The surface that this antibody Fv covered on acetolactate synthase from Rhodosalinus halophilus was built from strands, loops, part of a helix and the C-terminal end of the sequence shown, which may be a single domain of the protein. Aromatic rings and prolines lay there among glutamates and arginines.

Target sequence: MPLVVANIPALRAPVLHALRGAALGLVAGLPLGASEPAAPSGQPLEFVEVIAEELPEGPLLRYRYVAPEAGTLTFEAREADFAHLCQAHALPHARAAGQEPARIVVSLAEAPVAFAVYDPDVAQFFEAYRIEDGRCIWEPF

Starting design: VH: EVQLQQSGAELVRAGSSVKMSCKASGYTSTSDVDNWVKQRPGQGLEWIGYIIIRDGDTKYNEKFKGKTTLTVDKSSSTAYMQLRSLTSEDSAVYFCARRIRENGGKYLLYWGQGTTLTVSS VL: DIQMTQTTSSLSASLGDRVTISCRASQDIEFFLNWYQQKPDGTVKLLIYYASSLQSGVPSRFSGSGSGTDYSLTISNLEQEDIATYFCQQTYYAPLTFGGGTKLEIK

This is the structural model for those sequences.
């Protein structure tokens, strides 16, 4: 049963619904690998989507997040968050979906922005990683 | 004030090697990335590769693999590029361009003045 | 490799003009594009990063725009000091390739 009720006003239903026999299956859109991403800085984060693209050396996956406080962090703190998101969220999430990416791009936007749309009022930050032997190796362009 | 100082012009014979340097000053971050760029006379710009100052990790343009070795002296914030087996096609101006990581998320990238390499037959 | 194309290799304009320099990528580069200015004496400076963000100290008469594969640098109110060659560079995926450059001259 259901225990799922850790609820909480702000939590409302969206976080955990319907879990019955389909309890876990019902949250299939957010498997455990997608458990709320957390960052070493403690900044609030929301995972939005993954965009896939094929490159000659293998898949490129773009993991997009909304992080309203990203611009207030020191570079070092934000860098640690990016690296953690690649290694502890994005790569496991991709592998759980059966993908072996050659490269992962992590993006943090301070407000929601649609993919491939530029909004000059929304700060965005990007870091790229090549994947070698299960490790995210920073490619600081 | 951030400054990138590259080593002086070189005149060398074909078949030899040369090592040039790029020293940064005026900031304290070590998360910097030193890019190297080639420009032949009257030509465009060609990215050679980068080296990360804090740990020496590199990425090369495949065209320059085997020709080029990038190294770093972290304590002096100096990056080095060695070119080997020089030919006249290596005659060019070589720039370092350093991406500096600062708080607040600003993108800071500065270019050195360039090092002219002339390879004689 | 991602190819970057600046179709116009040379451009003449008058002081005070508004000029636009184009850059096209062989694939979507998601705003990962820098613009550089190389003065006649050979010195190079970053003008624009991430397609539209100005580097610190760059005059506001410079602006960048575009998306996907098509990007532009605009110089409004052209000044004598803007005589230079302008290069785009994609920073999306290595090798980090440059466009061929657009040389800007004042009539």
């Amino acid at each position: 049963m259901p225990l799922v009720v850790a609820n909480i006003p702000a939590l409302r239903a969206p976080v955990l619904h319907a879990l019955r026999g389909a309890a876990l299956g019902l949250v299939a859109g957010l498997p455990l690998g997608a458990s709320e991403p957390a960052a070493p800085s403690g900044q609030p984060l929301e995972f939005v989507e993954v965009i896939a693209e094929e490159l000659p050396e293998g898949p490129l996956l773009r993991y997009r997040y909304v992080a309203p406080e990203a611009g207030t962090l020191t570079f070092e703190a934000r860098e640690a968050d990016f690296a953690h998101l690649c290694q502890a969220h994005a790569l496991p999430h991709a592998r759980a979906a059966g993908q072996e990416p050659a490269r992962i791009v992590v993006s943090l936007a301070e407000a929601p922005v649609a993919f491939a749309v530029y909004d000059p009022d929304v700060a965005q930050f990007f870091e790229a990683y090549r994947i070698e032997d299960g490790r995210c190796i920073w490619e600081p362009f | 004030e951030v400054q990138l100082q590259q080593s002086g012009a070189e005149l060398v014979r074909a078949g030899s090697s040369v090592k040039m340097s790029c020293k940064a000053s005026g900031y304290t971050s070590t998360s910097d990335v030193d890019n190297w760029v080639k420009q032949r006379p009257g030509q465009g710009l060609e990215w050679i590769g980068y080296i990360i100052i804090r740990d020496g990790d590199t990425k090369y343009n495949e065209k320059f693999k085997g020709k080029t070795t990038l190294t770093v002296d972290k304590s002096s914030s100096t990056a080095y590029m060695q070119l080997r087996s020089l030919t006249s096609e290596d005659s060019a101006v070589y720039f370092c361009a350093r991406r500096i990581r600062e708080n607040g998320g600003k993108y800071l990238l500065y270019w050195g003045q360039g090092t002219t390499l002339t390879v004689s037959s | 490799d991602i190819q970057m194309t600046q179709t116009t290799s040379s451009l003449s304009a008058s002081l005070g003009d508004r000029v636009t320099i184009s850059c096209r990528a062989s694939q979507d580069i998601e705003f990962f594009l820098n613009w550089y200015q190389q003065k006649p004496d050979g010195t190079v400076k970053l003008l624009i990063y991430y397609a539209s963000s100005l580097q610190s100290g760059v005059p506001s008469r410079f602006s960048g725009s575009g998306s996907g594969t098509d990007y532009s640098l605009t110089i409004s109110n052209l000044e004598q000091e803007d005589i230079a060659t302008y290069f785009c560079q994609q920073t999306y995926y290595a090798p980090l390739t440059f466009g061929g450059g657009t040389k800007l001259e004042i009539k």

All structures and outcomes here were computed, with binding judged from modelled interfaces rather than measured. Numbering runs sequentially along each chain, not by an antibody scheme, and binder residues are marked VH or VL. Each variant was compared with the working design, the best one so far.

The first mutation, VH G104W, replaced a CDR-H3 glycine that only grazed target Gly71, Leu73 and Arg78. The predicted verdict was a greatly impaired binder. The variant could not be placed reliably on the target, so its contacts were unknown. A bulky, rigid indole may have been hard to fit at this edge of the interface.

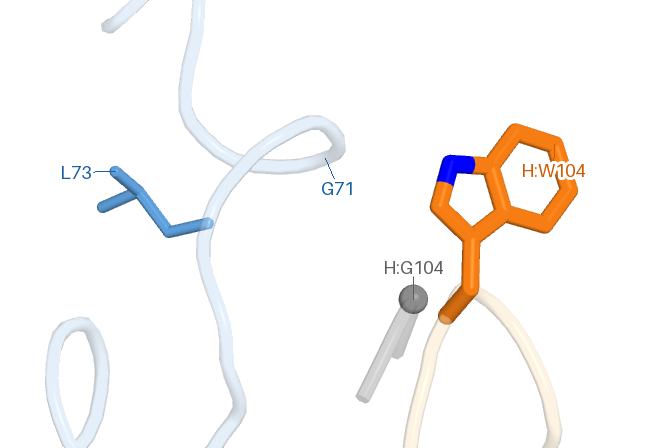
VH G104W is laid onto the earlier design's pose near target Gly71 and Leu73, with the old residue gray, the new one orange and the target's residues blue. The close-ups each come from a single predicted structure, whose polar contacts are dashed; only those that persist from model to model count as bonds in the text.

VL L96V shortened a CDR-L3 leucine that rested against target Phe141. When this mutation was made, predicted binding went down. No dependable pose emerged, but valine is one carbon smaller than leucine and plausibly fitted the ring less well.

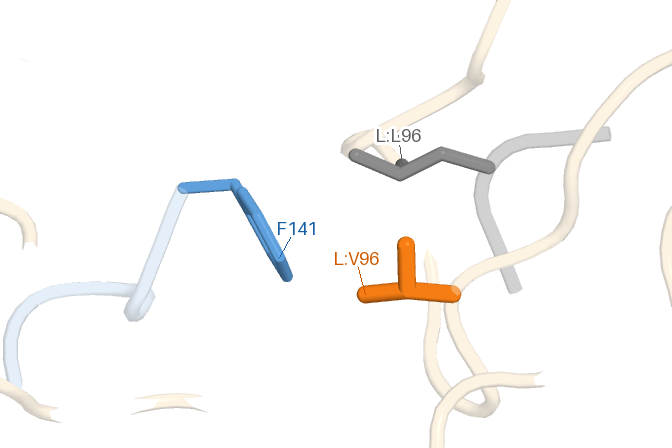
VL L96V is shown with target Phe141.

VH R54K exchanged one positive side chain for another in CDR-H2, where the arginine formed a salt bridge with target Glu79. In models of the complex, the variant bound far less favorably than the working design, and its placement was uncertain. Charge alone was apparently insufficient. Arginine reaches farther than lysine, and its flat guanidinium group can offer a carboxylate paired hydrogen bonds.

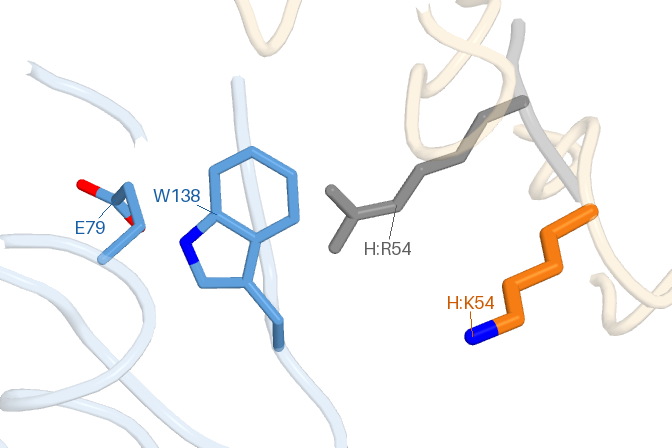
VH R54K is shown with target Glu79 and Trp138.

VH G104K put a long, charged side chain on the glycine that brushed target Gly71, Leu73 and Arg78. Following this mutation, the binder was expected to hold the target about as tightly as before, and the working design stayed unchanged. The lysine only skimmed target Leu73 and Phe75, while VH Arg99 lost its hydrogen bond to the backbone of target Phe141. Glycine was therefore not essential here: a flexible side chain could probably bend aside where tryptophan could not.

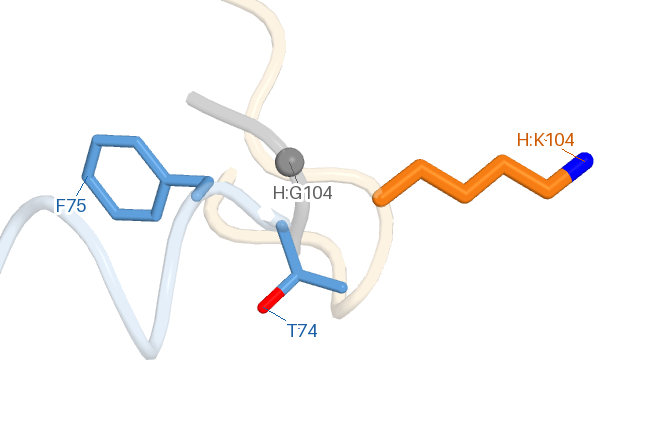
VH G104K is shown near target Thr74 and Phe75, with the old binder laid onto the new pose.

VL E30I removed a charge from CDR-L1. The glutamate had lain against target Arg62 and Phe115, forming a salt bridge with the arginine while sitting close to the negative charge of target Glu53. The computed verdict was an improved binder, and this variant became the working design. The isoleucine packed against target Phe115 and Ala116, and target Trp138 gained contact with VH Val33 while losing it with VH Arg101. Relief of charge repulsion, together with nonpolar packing, probably outweighed the lost salt bridge. An ion pair has to be judged along with the other charges around it.

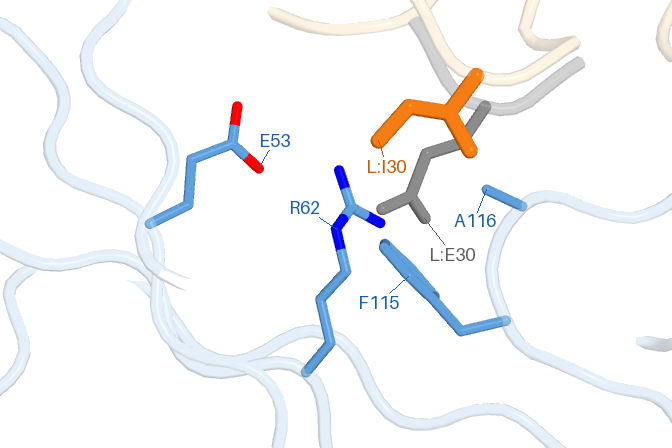
VL E30I is shown with target Glu53, Arg62, Phe115 and Ala116.

VH R54K was then made in the design carrying VL E30I, where the arginine both paired with target Glu79 and leaned on target Trp138. With lysine in its place, predicted binding fell sharply. Again there was no trustworthy pose. The same result in both backgrounds supported the inference that the shape of arginine mattered as well as its charge.

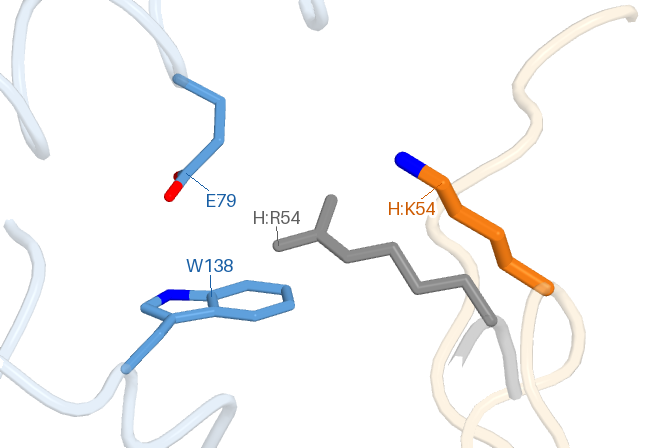
VH R54K is shown in the VL E30I background with target Glu79 and Trp138.

VH R54W substituted an aromatic ring for that same arginine, the partner of target Glu79 and Trp138. In the modelled complex, this variant bound much less favorably than the working design. Its contacts could not be assigned with confidence. Tryptophan offers a flat face but no charge, and lysine a charge but no flat face, so the site may have needed both at once.

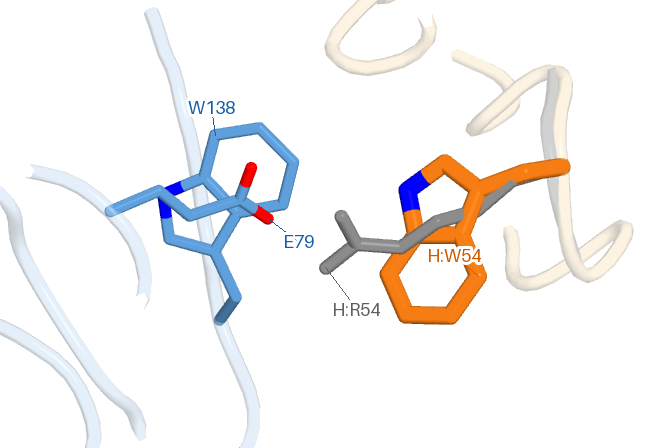
VH R54W is laid onto the earlier design's pose beside target Glu79 and Trp138.

VL L96I replaced the leucine touching target Phe141 with its isomer. After this mutation, the binder was predicted to bind far less tightly, and no reliable arrangement of the complex was found. Since isoleucine matches leucine in size, lost volume could not explain both results at this position. Valine and isoleucine both branch at the beta carbon, which may have crowded the loop or spoiled the approach to the ring.

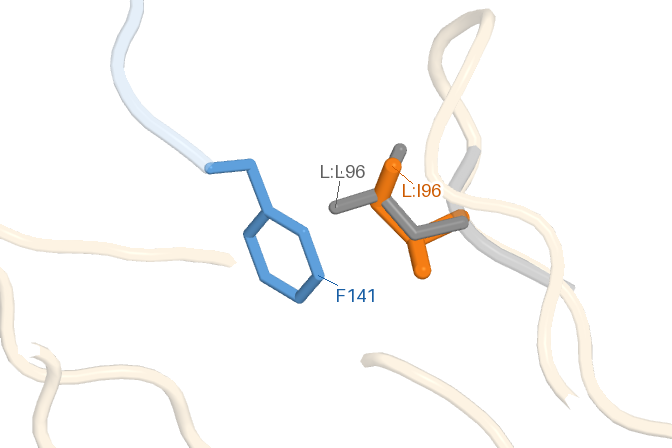
VL L96I is laid onto the earlier design's pose beside target Phe141.

VL Y50Q changed a CDR-L2 tyrosine that lay against target Phe126. The prediction was an impaired binder. Glutamine still touched Phe126, though presumably less effectively than a broad ring. Elsewhere, VH Arg101 gained contacts with target Glu79 and Trp138, but the salt bridges from VH Asp57 to target Arg130 and from VH Lys59 to target Glu139 disappeared. VL Phe31 also left target Tyr118, and VL Asp28 came near the like charge of target Glu53, so the cost may have been spread across the interface.

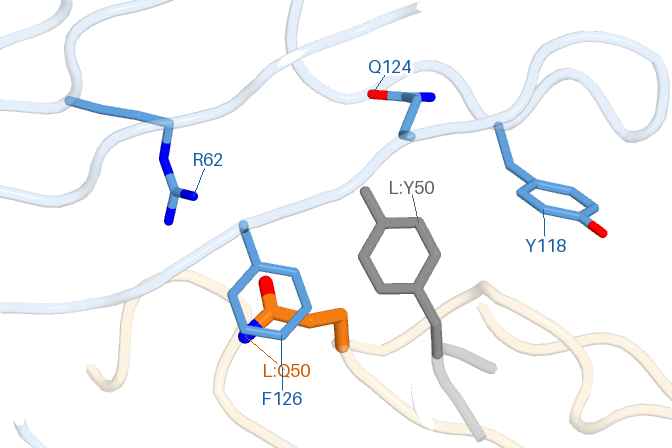
VL Y50Q is shown with target Arg62, Tyr118, Gln124 and Phe126.

VL Y50V put a small nonpolar residue in place of the same tyrosine on target Phe126. When this change was made, computed binding dropped steeply. The variant had no well-defined pose. Its faring worse than glutamine suggested that reach counted for more here than hydrophobicity alone, with tyrosine supplying both length and a packing face.

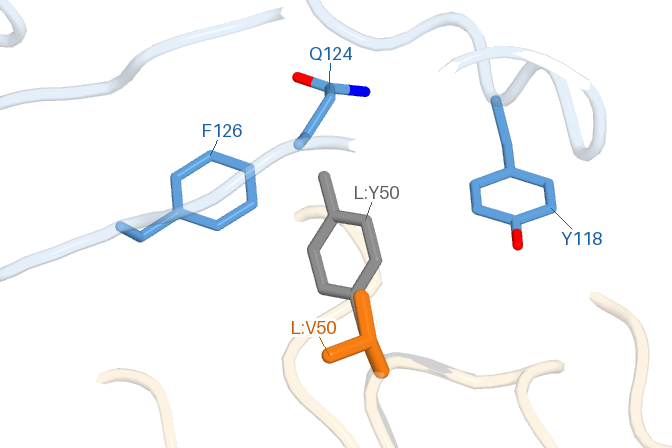
VL Y50V is laid onto the earlier design's pose near target Tyr118, Gln124 and Phe126.

VL F31Y added a hydroxyl to a CDR-L1 phenylalanine that covered target Ala116, Val117 and Tyr118. In models of the complex, the variant bound less favorably than the working design. The tyrosine retained only Ala116, and the binder shifted on the target. Although some new packing appeared, VH Ile52 parted from target Trp138, and VH Asp57 and VH Lys59 lost their salt bridges. The polar tip perhaps kept the ring from settling along the target loop.

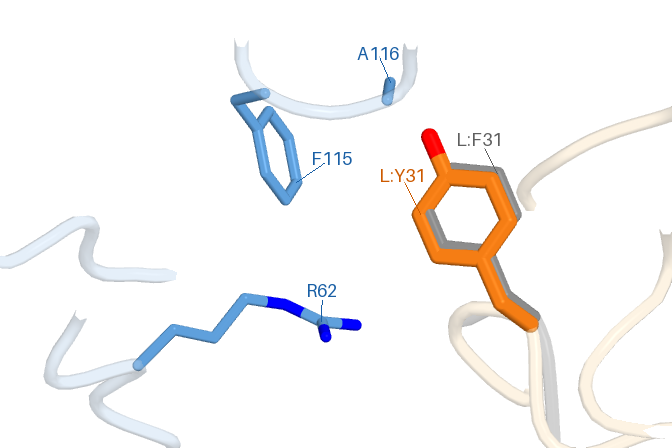
VL F31Y is shown with target Arg62, Phe115 and Ala116, with the old binder laid onto the new pose.

VL F31H introduced a smaller ring where that phenylalanine met target Ala116, Val117 and Tyr118. Following the mutation, the binder was expected to bind less tightly. Histidine likewise kept only Ala116. VH Lys59 lost its salt bridge to target Glu139, while VH Arg101 gained one to target Glu79. A larger and a smaller ring had now given up the same contacts, which pointed to their shared polarity as a likely cause.

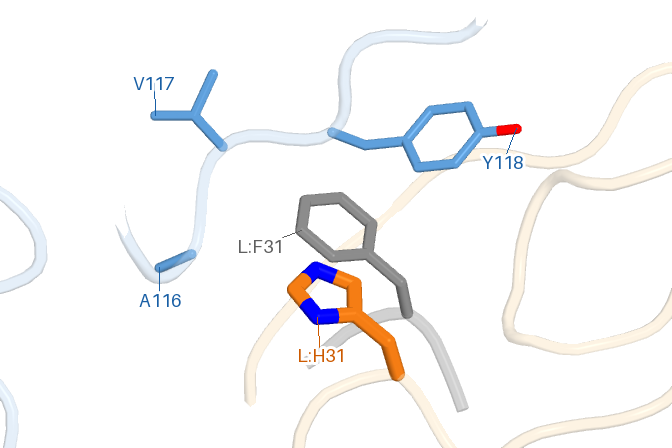
VL F31H is shown with target Ala116, Val117 and Tyr118.

VH I52F enlarged a CDR-H2 isoleucine nestled against target Trp138 and Pro140. The computed verdict was a severely impaired binder. There was no credible pose to show why, but a phenyl ring may have been too large or too flat for the space that isoleucine occupied.

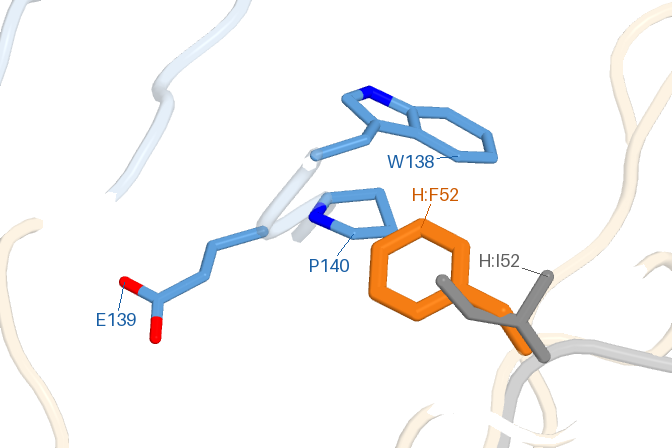
VH I52F is laid onto the earlier design's pose beside target Trp138, Glu139 and Pro140.

VH K106L replaced a CDR-H3 lysine that had no consistent contact with the target. With this mutation, predicted binding rose greatly, and the variant, still carrying VL E30I, became the working design. The leucine packed against target Phe141, probably helping to bury a ring that other binder residues already touched. VH Arg99 gained a hydrogen bond to the backbone of target Pro140, and VH Arg101 came to rest on target Glu79. These gains apparently outweighed the loss of contacts from VH Ser31 to target Phe75 and from VL Ser52 to target Tyr118, as well as the approach of VH Lys59 to the positive target Arg103.

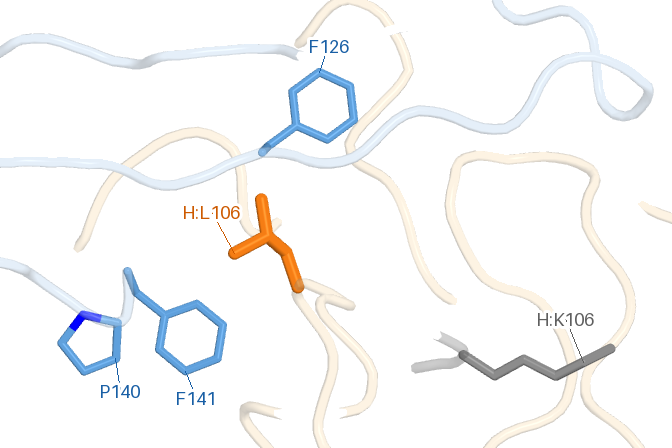
VH K106L is shown with target Phe126, Pro140 and Phe141, with the old binder laid onto the new pose.

VH R101I changed a CDR-H3 arginine that lay against target Phe75, Glu79 and Trp138 and formed salt bridges with Glu79 and Glu127. In the modelled complex, the variant bound far less favorably than the working design. Isoleucine still touched both aromatic residues, but the salt bridges were gone and the pose moved. VH Val33, VH Arg99 and VH Leu108 lost contacts with target Trp138, Pro140 and Phe141, respectively. The arginine's charge had probably helped hold the binder in register.

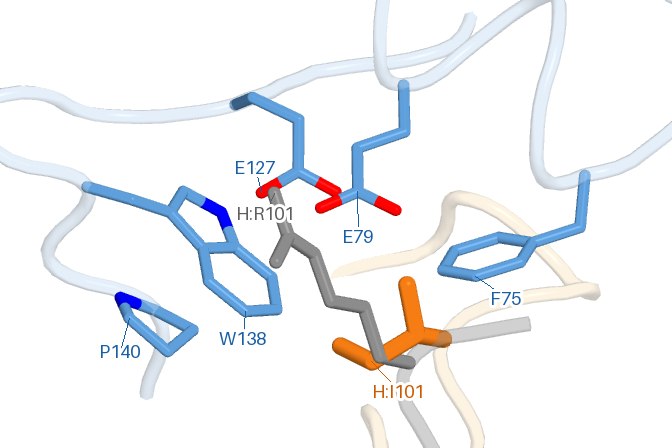
VH R101I is shown with target Phe75, Glu79, Glu127, Trp138 and Pro140.

The best design overall combined VL E30I with VH K106L. It was predicted to bind far better than the starting design, and its interface was modelled with confidence.

Final design: VH: EVQLQQSGAELVRAGSSVKMSCKASGYTSTSDVDNWVKQRPGQGLEWIGYIIIRDGDTKYNEKFKGKTTLTVDKSSSTAYMQLRSLTSEDSAVYFCARRIRENGGLYLLYWGQGTTLTVSS VL: DIQMTQTTSSLSASLGDRVTISCRASQDIIFFLNWYQQKPDGTVKLLIYYASSLQSGVPSRFSGSGSGTDYSLTISNLEQEDIATYFCQQTYYAPLTFGGGTKLEIK

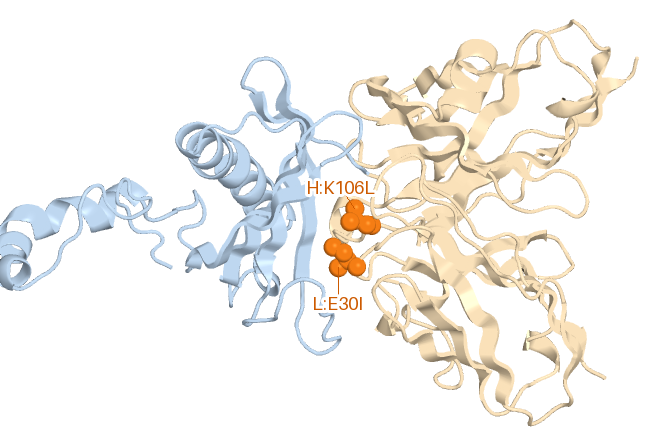
The whole final complex is shown with the target pale blue, the binder pale orange and the side chains from VL E30I and VH K106L as orange spheres.

The predictions favored a binder that enclosed target Trp138, Pro140 and Phe141 in closely fitted nonpolar side chains: leucines at VH 106 and VL 96 and isoleucine at VH 52, alongside the untested VH Val33, VH Tyr50 and VH Leu108. On the patch from target Phe115 to Tyr118, together with Phe126, they favored isoleucine at VL 30, phenylalanine at VL 31 and tyrosine at VL 50. Target Glu79 and Glu127 called for arginine at VH 101. Arginine was also preferred at VH 54 whenever it was tested, although it was not among the final model's contacts.

The changes to avoid, by the same predictions, were replacing either arginine, restoring the negative charge at VL 30, making the ring at VL 31 more polar, shrinking VL 50, putting a beta-branched residue at VL 96, and adding a large aromatic ring at VH 52 or VH 104.